# Tuning a minibinder against an AfsR/SARP family regulator

A glycine, the one amino acid with no side chain, sat between two leucines at the heart of the target site, leaving its backbone open to an approaching partner. The target was an AfsR/SARP family transcriptional regulator from Actinomycetes, and the binder was a helical protein of 82 residues.

Target sequence: MPEWSDNEWVLIEQEQYHQLRLYALEAMARRLTAAGRHGEAVAAALSAVRAEPLRESAHRVLIDAHLAAGNRAAAQRQYEQCRRILLDELGLEPSDTLRRLVPHPTTR

Starting binder: MKKEVEEIVEEFIKVAREAGINVDALEKKLLRIIEVGDEPQTKVLRAMLNMLGYYMENGLITSEQFNKLREAIQKLIKLLEQ

Co-folded model of the target and the binder:
Amino acid sequence: MPEWSDNEWVLIEQEQYHQLRLYALEAMARRLTAAGRHGEAVAAALSAVRAEPLRESAHRVLIDAHLAAGNRAAAQRQYEQCRRILLDELGLEPSDTLRRLVPHPTTR
Amino acid sequence: MKKEVEEIVEEFIKVAREAGINVDALEKKLLRIIEVGDEPQTKVLRAMLNMLGYYMENGLITSEQFNKLREAIQKLIKLLEQ
């Protein structure tokens, strides 16, 4: 593509790397959670959340890792952080799938 | 120009409300995106579209409702990129 600039080529590569990294971190977190390696699962999931805070699936794998570790308080705190970020940045609530992972007050 | 955007937002919010989405914060955010109107706002609109896709996959909204919401967001993105 002769009209492509070096800057456009670099940006395409960076976006492909970003998506691959997110996919790998989430897959790794899921596998580590299933293996009972909770500290490593949390670390991988946290890296995914930091890379893309608006990506619900990243928060999901972190919440799952905390729940598998028996850390319900951390799971609930992560859900609330996800909810706050999504509301503040997108004006949207988390999906029902995410909401059901943790206990909630009946209203509020 | 602003009237065209207002009509897009009104239709988007109508469809979202009919689909059962809580629109209070969503409408405020859309109006803020339009007010700011800079390049980073298209990233917010794309993230919003991704989240609506997740709603559809979870059965909260139908594919028909999602397509209407997507078309509205895509129009807003196009307007902001010009």
């Amino acid at each position: 593509m002769p009209e492509w600039s070096d800057n456009e080529w670099v940006l395409i590569e960076q976006e492909q790397y970003h998506q691959l990294r997110l996919y790998a971190l989430e897959a790794m977190a899921r596998r580590l959670t299933a293996a009972g390696r909770h500290g490593e699962a949390v670390a991988a999931a946290l890296s995914a959340v930091r890379a893309e805070p608006l990506r619900e699936s990243a928060h999901r794998v972190l919440i799952d890792a905390h729940l598998a570790a028996g850390n319900r308080a951390a799971a609930q705190r992560q859900y609330e952080q996800c909810r706050r970020i999504l509301l503040d940045e997108l004006g949207l609530e988390p999906s029902d799938t995410l909401r059901r992972l943790v206990p909630h007050p009946t209203t509020r | 120009m602003k009237k065209e955007v207002e009509e897009i937002v009104e239709e988007f919010i109508k469809v979202a409300r009919e689909a059962g989405i809580n629109v209070d914060a969503l409408e405020k955010k859309l109006l803020r995106i339009i007010e700011v109107g800079d390049e980073p706002q298209t990233k917010v609109l794309r993230a919003m579209l991704n989240m609506l896709g997740y709603y559809m996959e979870n059965g909260l909204i139908t594919s028909e409702q999602f397509n209407k919401l997507r078309e509205a967001i895509q129009k807003l993105i196009k307007l902001l990129e010009q």

All structures and outcomes described here were computed, and none was measured in an experiment.

At the start, the binder's helix 2 lay along target Glu89, Leu90, Gly91 and Leu92, while helix 3 covered the same leucines and reached toward target Glu56 and Ser95. Each variant was built from, and compared with, the best design so far, called the template. Swaps always refer to binder positions.

## Helices 2 and 3 against the target's leucines

The first swap was M51I, and predicted affinity fell sharply. The binder's Met51, in helix 3, had nestled among target Glu56, Leu86, Leu92 and Pro94, but the isoleucine variant could not be placed reliably. Isoleucine branches right beside the backbone and may have been too stiff for a space that flexible methionine could fill.

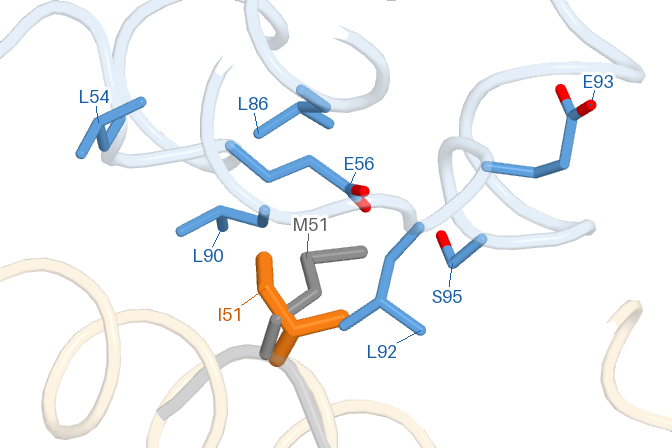
M51I overlaid on the template's pose near target Glu56, Leu86 and Leu92, with the old side chain gray, the new one orange and target residues blue. Throughout, dashed lines are the polar contacts of just the one model drawn; the discussion ignores those that don't recur across predictions.

With L26H/K29H/V44K/N58K, the binder was predicted to bind much worse. In helix 2, its Leu26 had leaned on target Gly91 and Leu92 and shared a backbone hydrogen bond with the glycine, while its Lys29 lay against target Glu89 and Leu90. Its Val44 and Asn58, in helix 3, had only grazed the target. No dependable pose remained, and no single swap could be blamed.

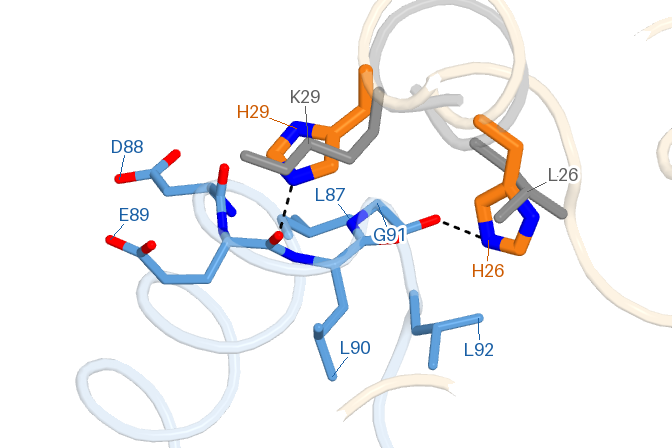
L26H and K29H beside target Glu89, Leu90, Gly91 and Leu92.

Carrying M48W, the binder formed a far weaker modelled interaction than the template. Its Met48, in helix 3, had rested on target Leu90. The variant found no convincing arrangement, perhaps because tryptophan's rigid double ring was too bulky there.

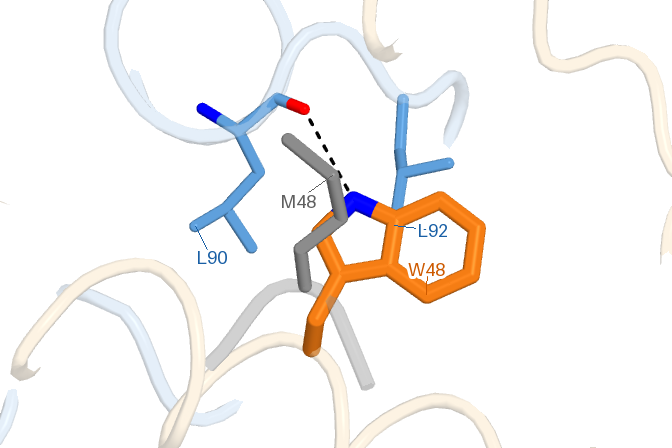
M48W near target Leu90 and Leu92.

Checked in silico, M51L looked like a downgrade, though a milder one than isoleucine. Methionine's contacts with target Glu56, Leu86, Leu92 and Pro94 gave way to an uncertain pose. Leucine is also hydrophobic, but its shorter, forked shape apparently suited this template less well.

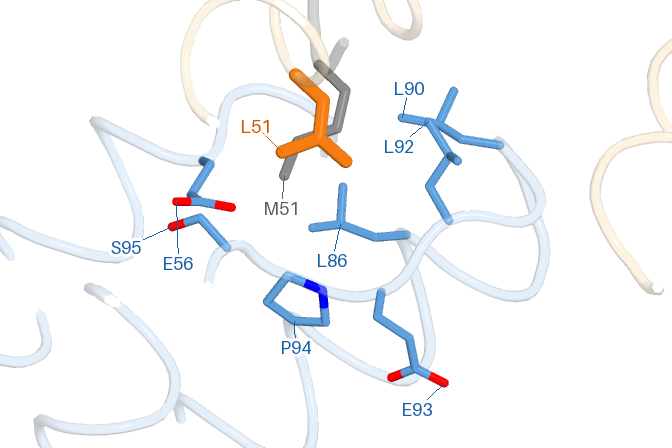
M51L among target Glu56, Leu86, Leu92 and Pro94.

For K29V, predicted affinity was badly compromised. The binder's long Lys29 had lain across target Glu89 and Leu90, and with valine the complex could not be modelled with confidence. Valine is short, lacks a polar tip and fits helices poorly, any of which could have mattered.

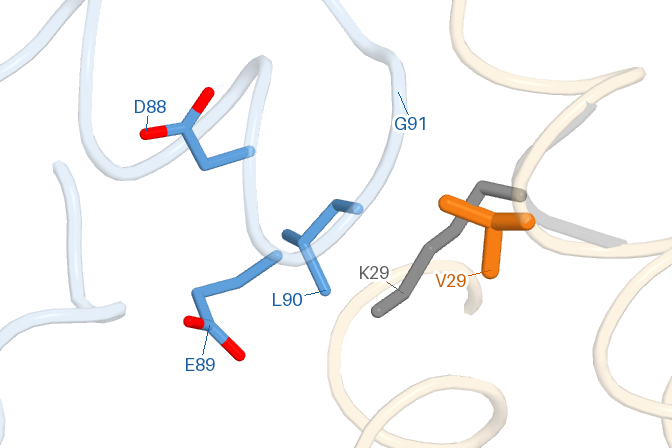
K29V overlaid on the template's pose beside target Glu89 and Leu90.

The A47N variant was expected to bind about as well as the template. In helix 3, the binder's Ala47 had touched target Leu90, and asparagine kept that contact while also reaching target Leu54. A polar amide probably gained little from meeting leucines. The starting design remained the template.

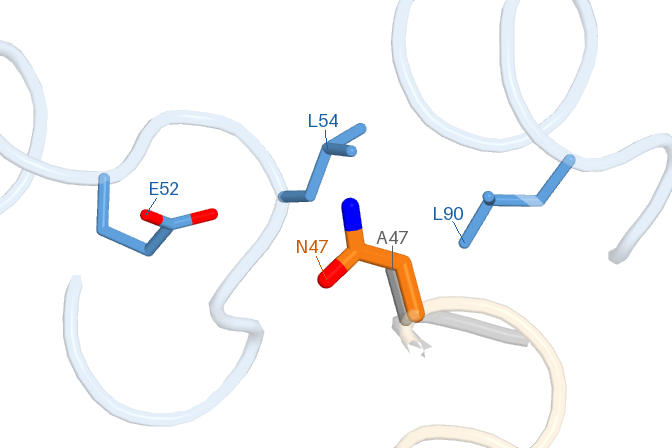
A47N near target Leu54 and Leu90.

## Helix 3 and the polar rim

Carrying N22V/L52F/Y54F/Y55S, the binder made a much weaker predicted interaction. Its loop residue Asn22 had only brushed target Gly91. In helix 3, its Leu52 had met target Leu92, its Tyr54 had met target Glu56, and its Tyr55 had covered target Leu92 and Ser95 while hydrogen bonding to the backbone of target Glu93. The variant had no trustworthy pose. Reshaping the cover over target Leu92 was one possible cause, but the swaps were not separated.

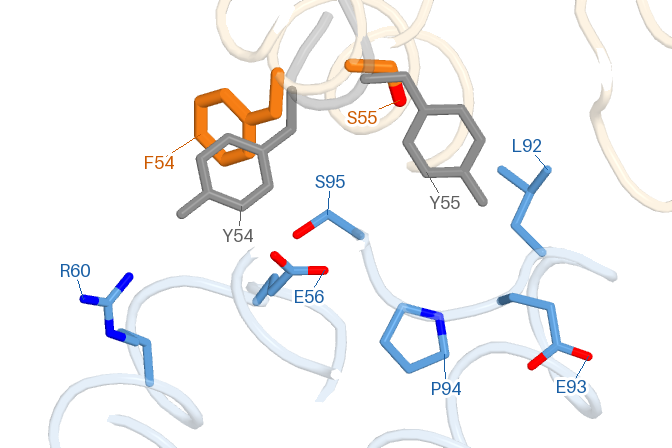
Y54F and Y55S overlaid on the template's pose near target Glu56, Leu92, Glu93 and Ser95.

On its own, Y54E looked like an upgrade in silico. The binder's tyrosine had rested against target Glu56, and glutamate now put a negative charge close to that acid. Like charges repel, so this contact did not explain the gain, although nearby target Arg60 may have compensated. The variant became the template.

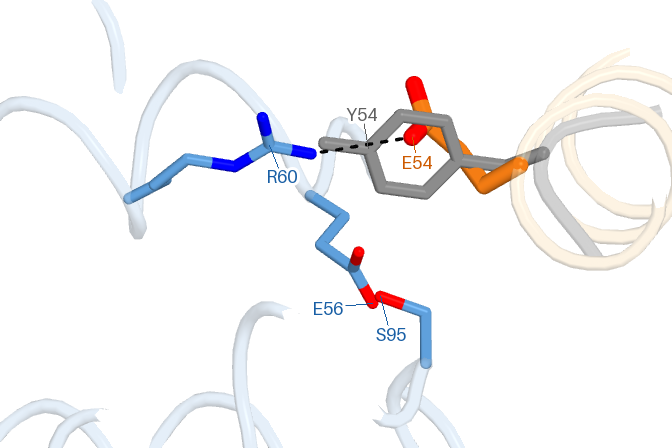
Y54E near target Glu56, Arg60 and Ser95.

## Helix 2 and the loop before it

Predicted affinity dropped steeply with L26Q. The binder's Leu26 had sat against target Leu92, whereas glutamine hydrogen bonded to the backbone of target Leu90. Elsewhere, binder Lys29 gained a bond to the backbone of target Asp88 and binder Asn58 met target Thr97, but binder Ala25 left target Gly91. The new polar contacts apparently could not replace a close hydrophobic fit.

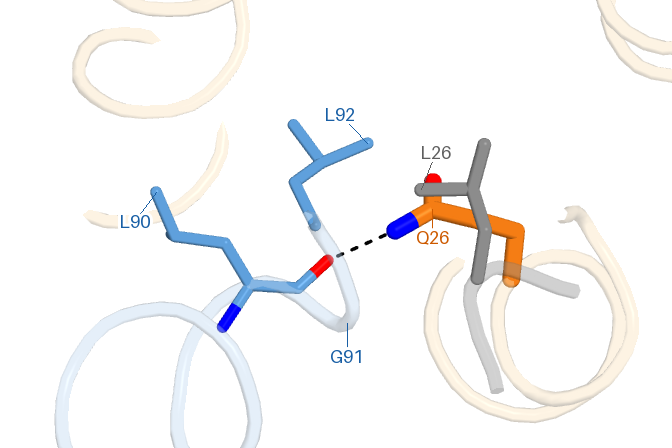
L26Q beside target Leu90, Gly91 and Leu92.

As for N22R, it was predicted to bind about the same. The binder's Asn22 had hardly reached target Gly91, while arginine formed a salt bridge with target Glu93. Exposed ion pairs compete with water and often add little, which may have been the case here. The swap was not kept.

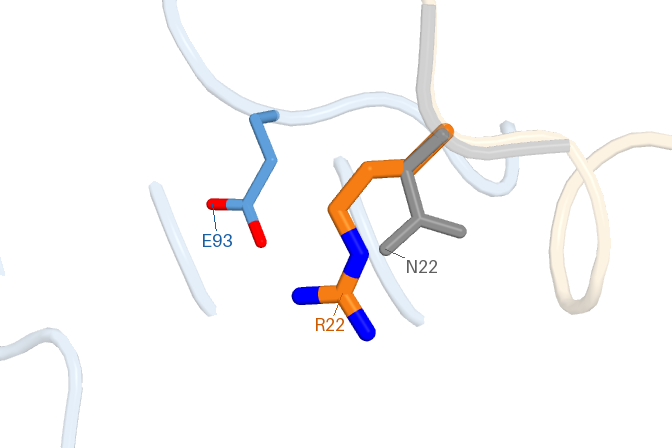
N22R near target Glu93.

With I21K, the computed interaction was far weaker than the template's. The binder's Ile21, in the same loop, had made only glancing contact with target Leu92, yet lysine left the pose in doubt. So faint a contact did not explain the loss; the isoleucine may have helped hold the binder's own fold together.

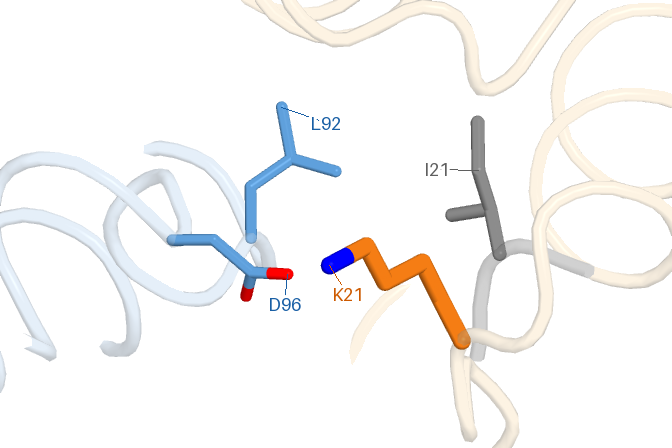
I21K overlaid on the template's pose near target Leu92 and Asp96.

K29P came out as a severe downgrade in silico. The binder's lysine had lain against target Glu89 and Leu90, and no credible placement survived its removal. Proline cannot donate a backbone hydrogen bond and probably distorted helix 2.

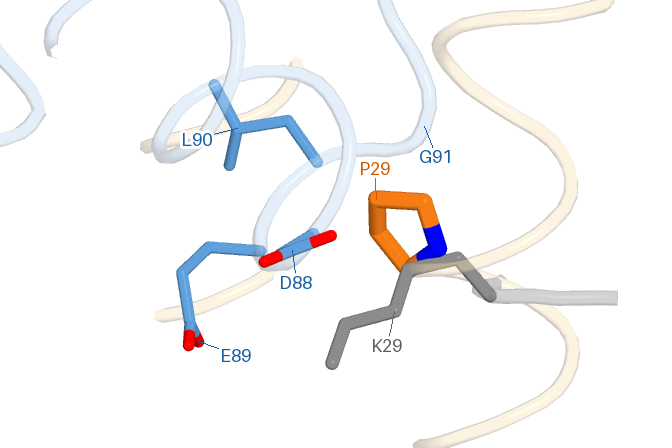
K29P overlaid on the template's pose beside target Glu89, Leu90 and Gly91.

## Helix 3 and the loop after it

M51L was tried again, now alongside Y54E, and predicted affinity improved. In this template the binder's Met51 had touched target Glu56, Leu86 and Pro94. Leucine touched target Glu56 and Leu92 instead, and binder Leu52 also settled onto target Leu92.

The same swap had lost while binder position 54 held tyrosine. That position is one helical turn away, so removing its ring may have let leucine seat differently. M51L joined the template, showing that a rejected swap can deserve another look once a neighbor changes.

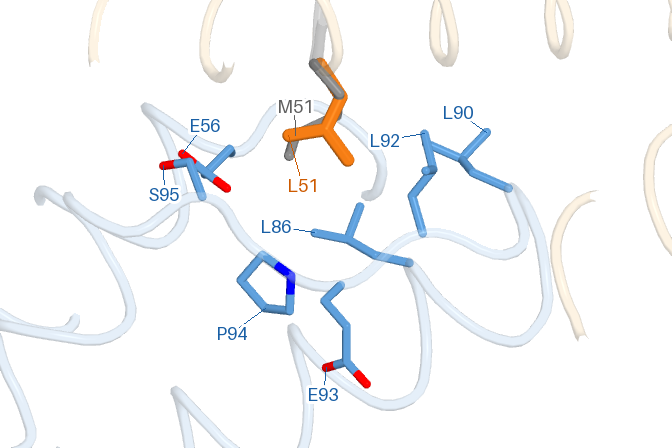
M51L in the Y54E background, among target Glu56, Leu86, Leu92 and Pro94.

The L60E variant was predicted to bind better. The binder's Leu60, in the loop after helix 3, had made no lasting contact. Glutamate lay against target Ser95 and Asp96 and hydrogen bonded to the latter's backbone, which seemed to outweigh bringing two acids together. This swap was carried forward.

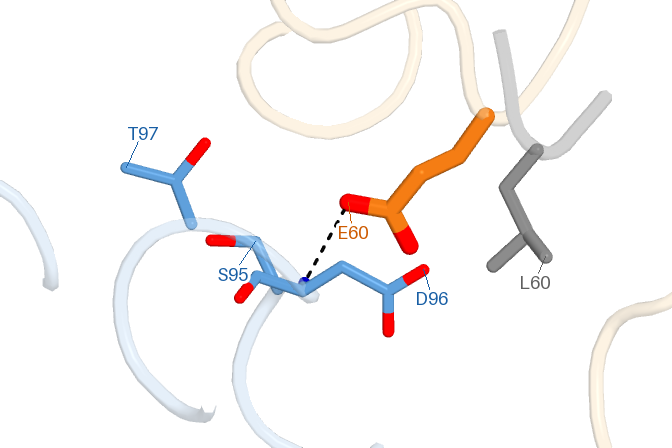
L60E beside target Ser95, Asp96 and Thr97.

Carrying K29N/K43R/Y55K/N58S, the binder formed a stronger modelled interaction than the template. Its position 29 moved from target Glu89 and Leu90 to Leu90 and Gly91, and its Arg32 gained a hydrogen bond to the backbone of target Glu89. Binder Lys55 gave up tyrosine's contact with target Leu92 but stayed against Ser95 and bonded to the backbone of both Glu93 and Pro94.

Binder Ser58 lost asparagine's hydrogen bonds to target Ser95 and Thr97, binder Glu54 came to rest on target Glu56, and binder position 43 stayed clear of the target. The added backbone bonds plausibly helped, but no swap could be credited alone. All four entered the template.

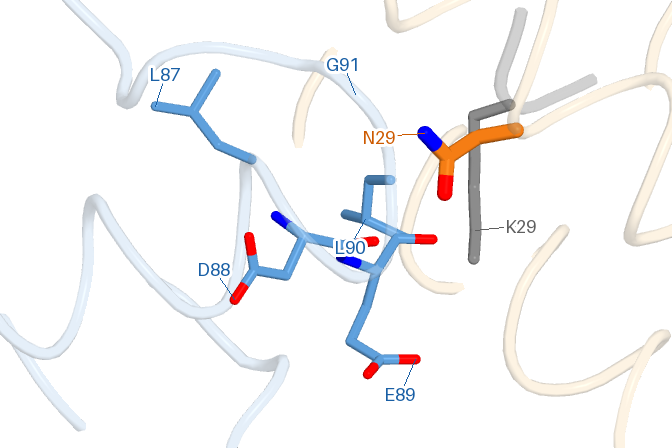
K29N beside target Glu89, Leu90 and Gly91.

For S58W, predicted affinity was compromised. The binder's Ser58 had only skimmed target Asp96, Thr97 and Arg100. Tryptophan pressed against target Arg60 and Thr97, but binder Leu51, Glu54 and Lys55 lost their packing with target Leu86, Glu56 and Ser95, respectively. The ring may have levered helix 3 out of place.

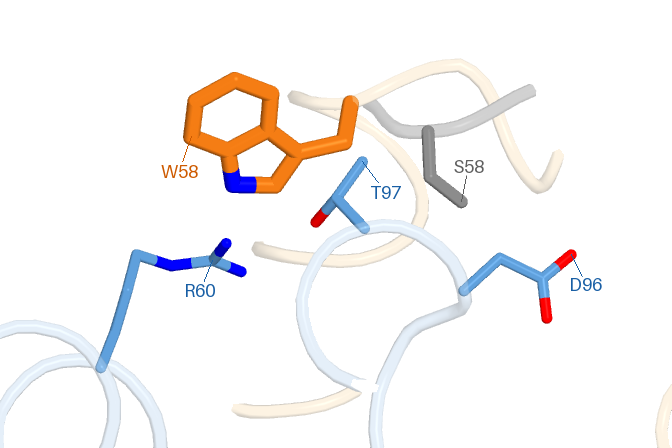
S58W near target Arg60, Asp96 and Thr97.

The R32L/M48K/L51K/E60L variant was expected to bind far worse and had no reliable pose. Binder Arg32 and Glu60 had bonded to the target's backbone, binder Met48 had met target Leu90, and binder Leu51 had met target Leu86, Leu92 and Pro94. Putting charges in the hydrophobic center and removing polar bonds at the rim could both have contributed.

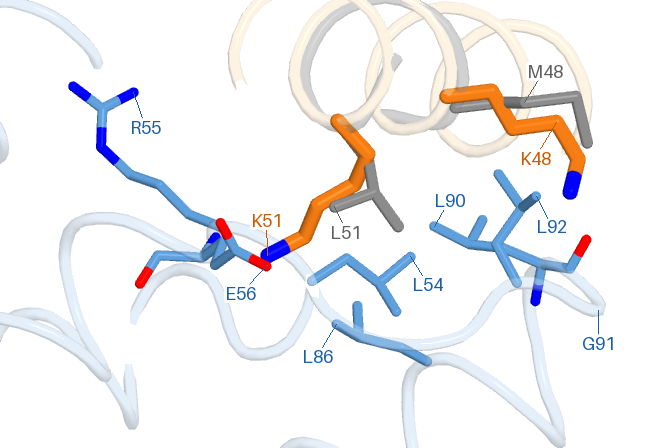
M48K and L51K overlaid on the template's pose near target Leu86, Leu90 and Leu92.

With S58L, the computed interaction was much weaker than the template's. Leucine replaced serine's light contacts with a firmer one on target Thr97, and binder Leu26 gained contact with target Gly91. As with tryptophan, binder Lys55 came away from target Ser95. A hydrophobic side chain seemed ill suited to this polar edge, though the contacts did not explain the size of the loss.

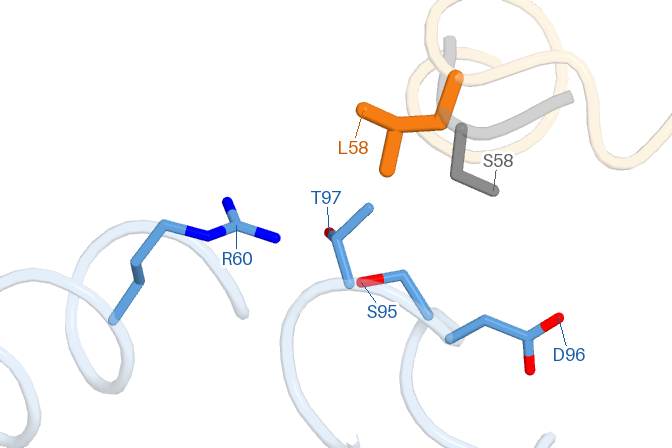
S58L near target Arg60, Ser95, Asp96 and Thr97.

## The assembled interface

The best design carried K29N/K43R/M51L/Y54E/Y55K/N58S/L60E. It was predicted to bind far better than the start, with a confidently modelled interface in which binder Glu54 formed a salt bridge with target Arg60.

Final binder: MKKEVEEIVEEFIKVAREAGINVDALEKNLLRIIEVGDEPQTRVLRAMLNLLGEKMESGEITSEQFNKLREAIQKLIKLLEQ

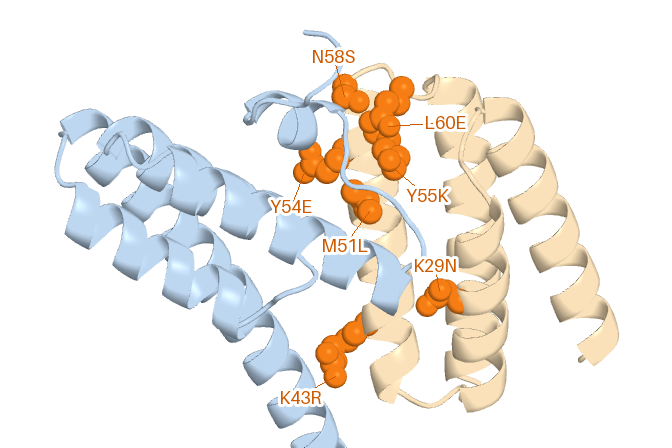
The whole final complex, with the target pale blue, the binder pale orange and side chains that differ from the start shown as orange spheres.

The predictions favored a hydrophobic center over target Leu86, Leu90, Leu92 and Pro94, supplied by binder Leu26, Met48, Leu52 and position 51, where leucine beat methionine only alongside Glu54. Binder Ala25 and the backbone of binder Leu26 lay close against target Gly91.

Around that center, they favored polar side chains. Glutamate won on its own at binder positions 54 and 60, despite neighboring target acids. Binder Arg32 and Lys55 bonded to the target's backbone, although Lys55, Asn29 and Ser58 were supported only as part of a group.

The swaps to avoid, by these predictions, were lysine at binder position 21, glutamine at 26, valine or proline at 29, tryptophan at 48, isoleucine at 51 and large hydrophobic residues at 58. Extra contacts from positions 22 and 47 brought no clear gain. Above all, the models favored a snug leucine-rich center, ringed by polar residues that could reach the target's exposed backbone.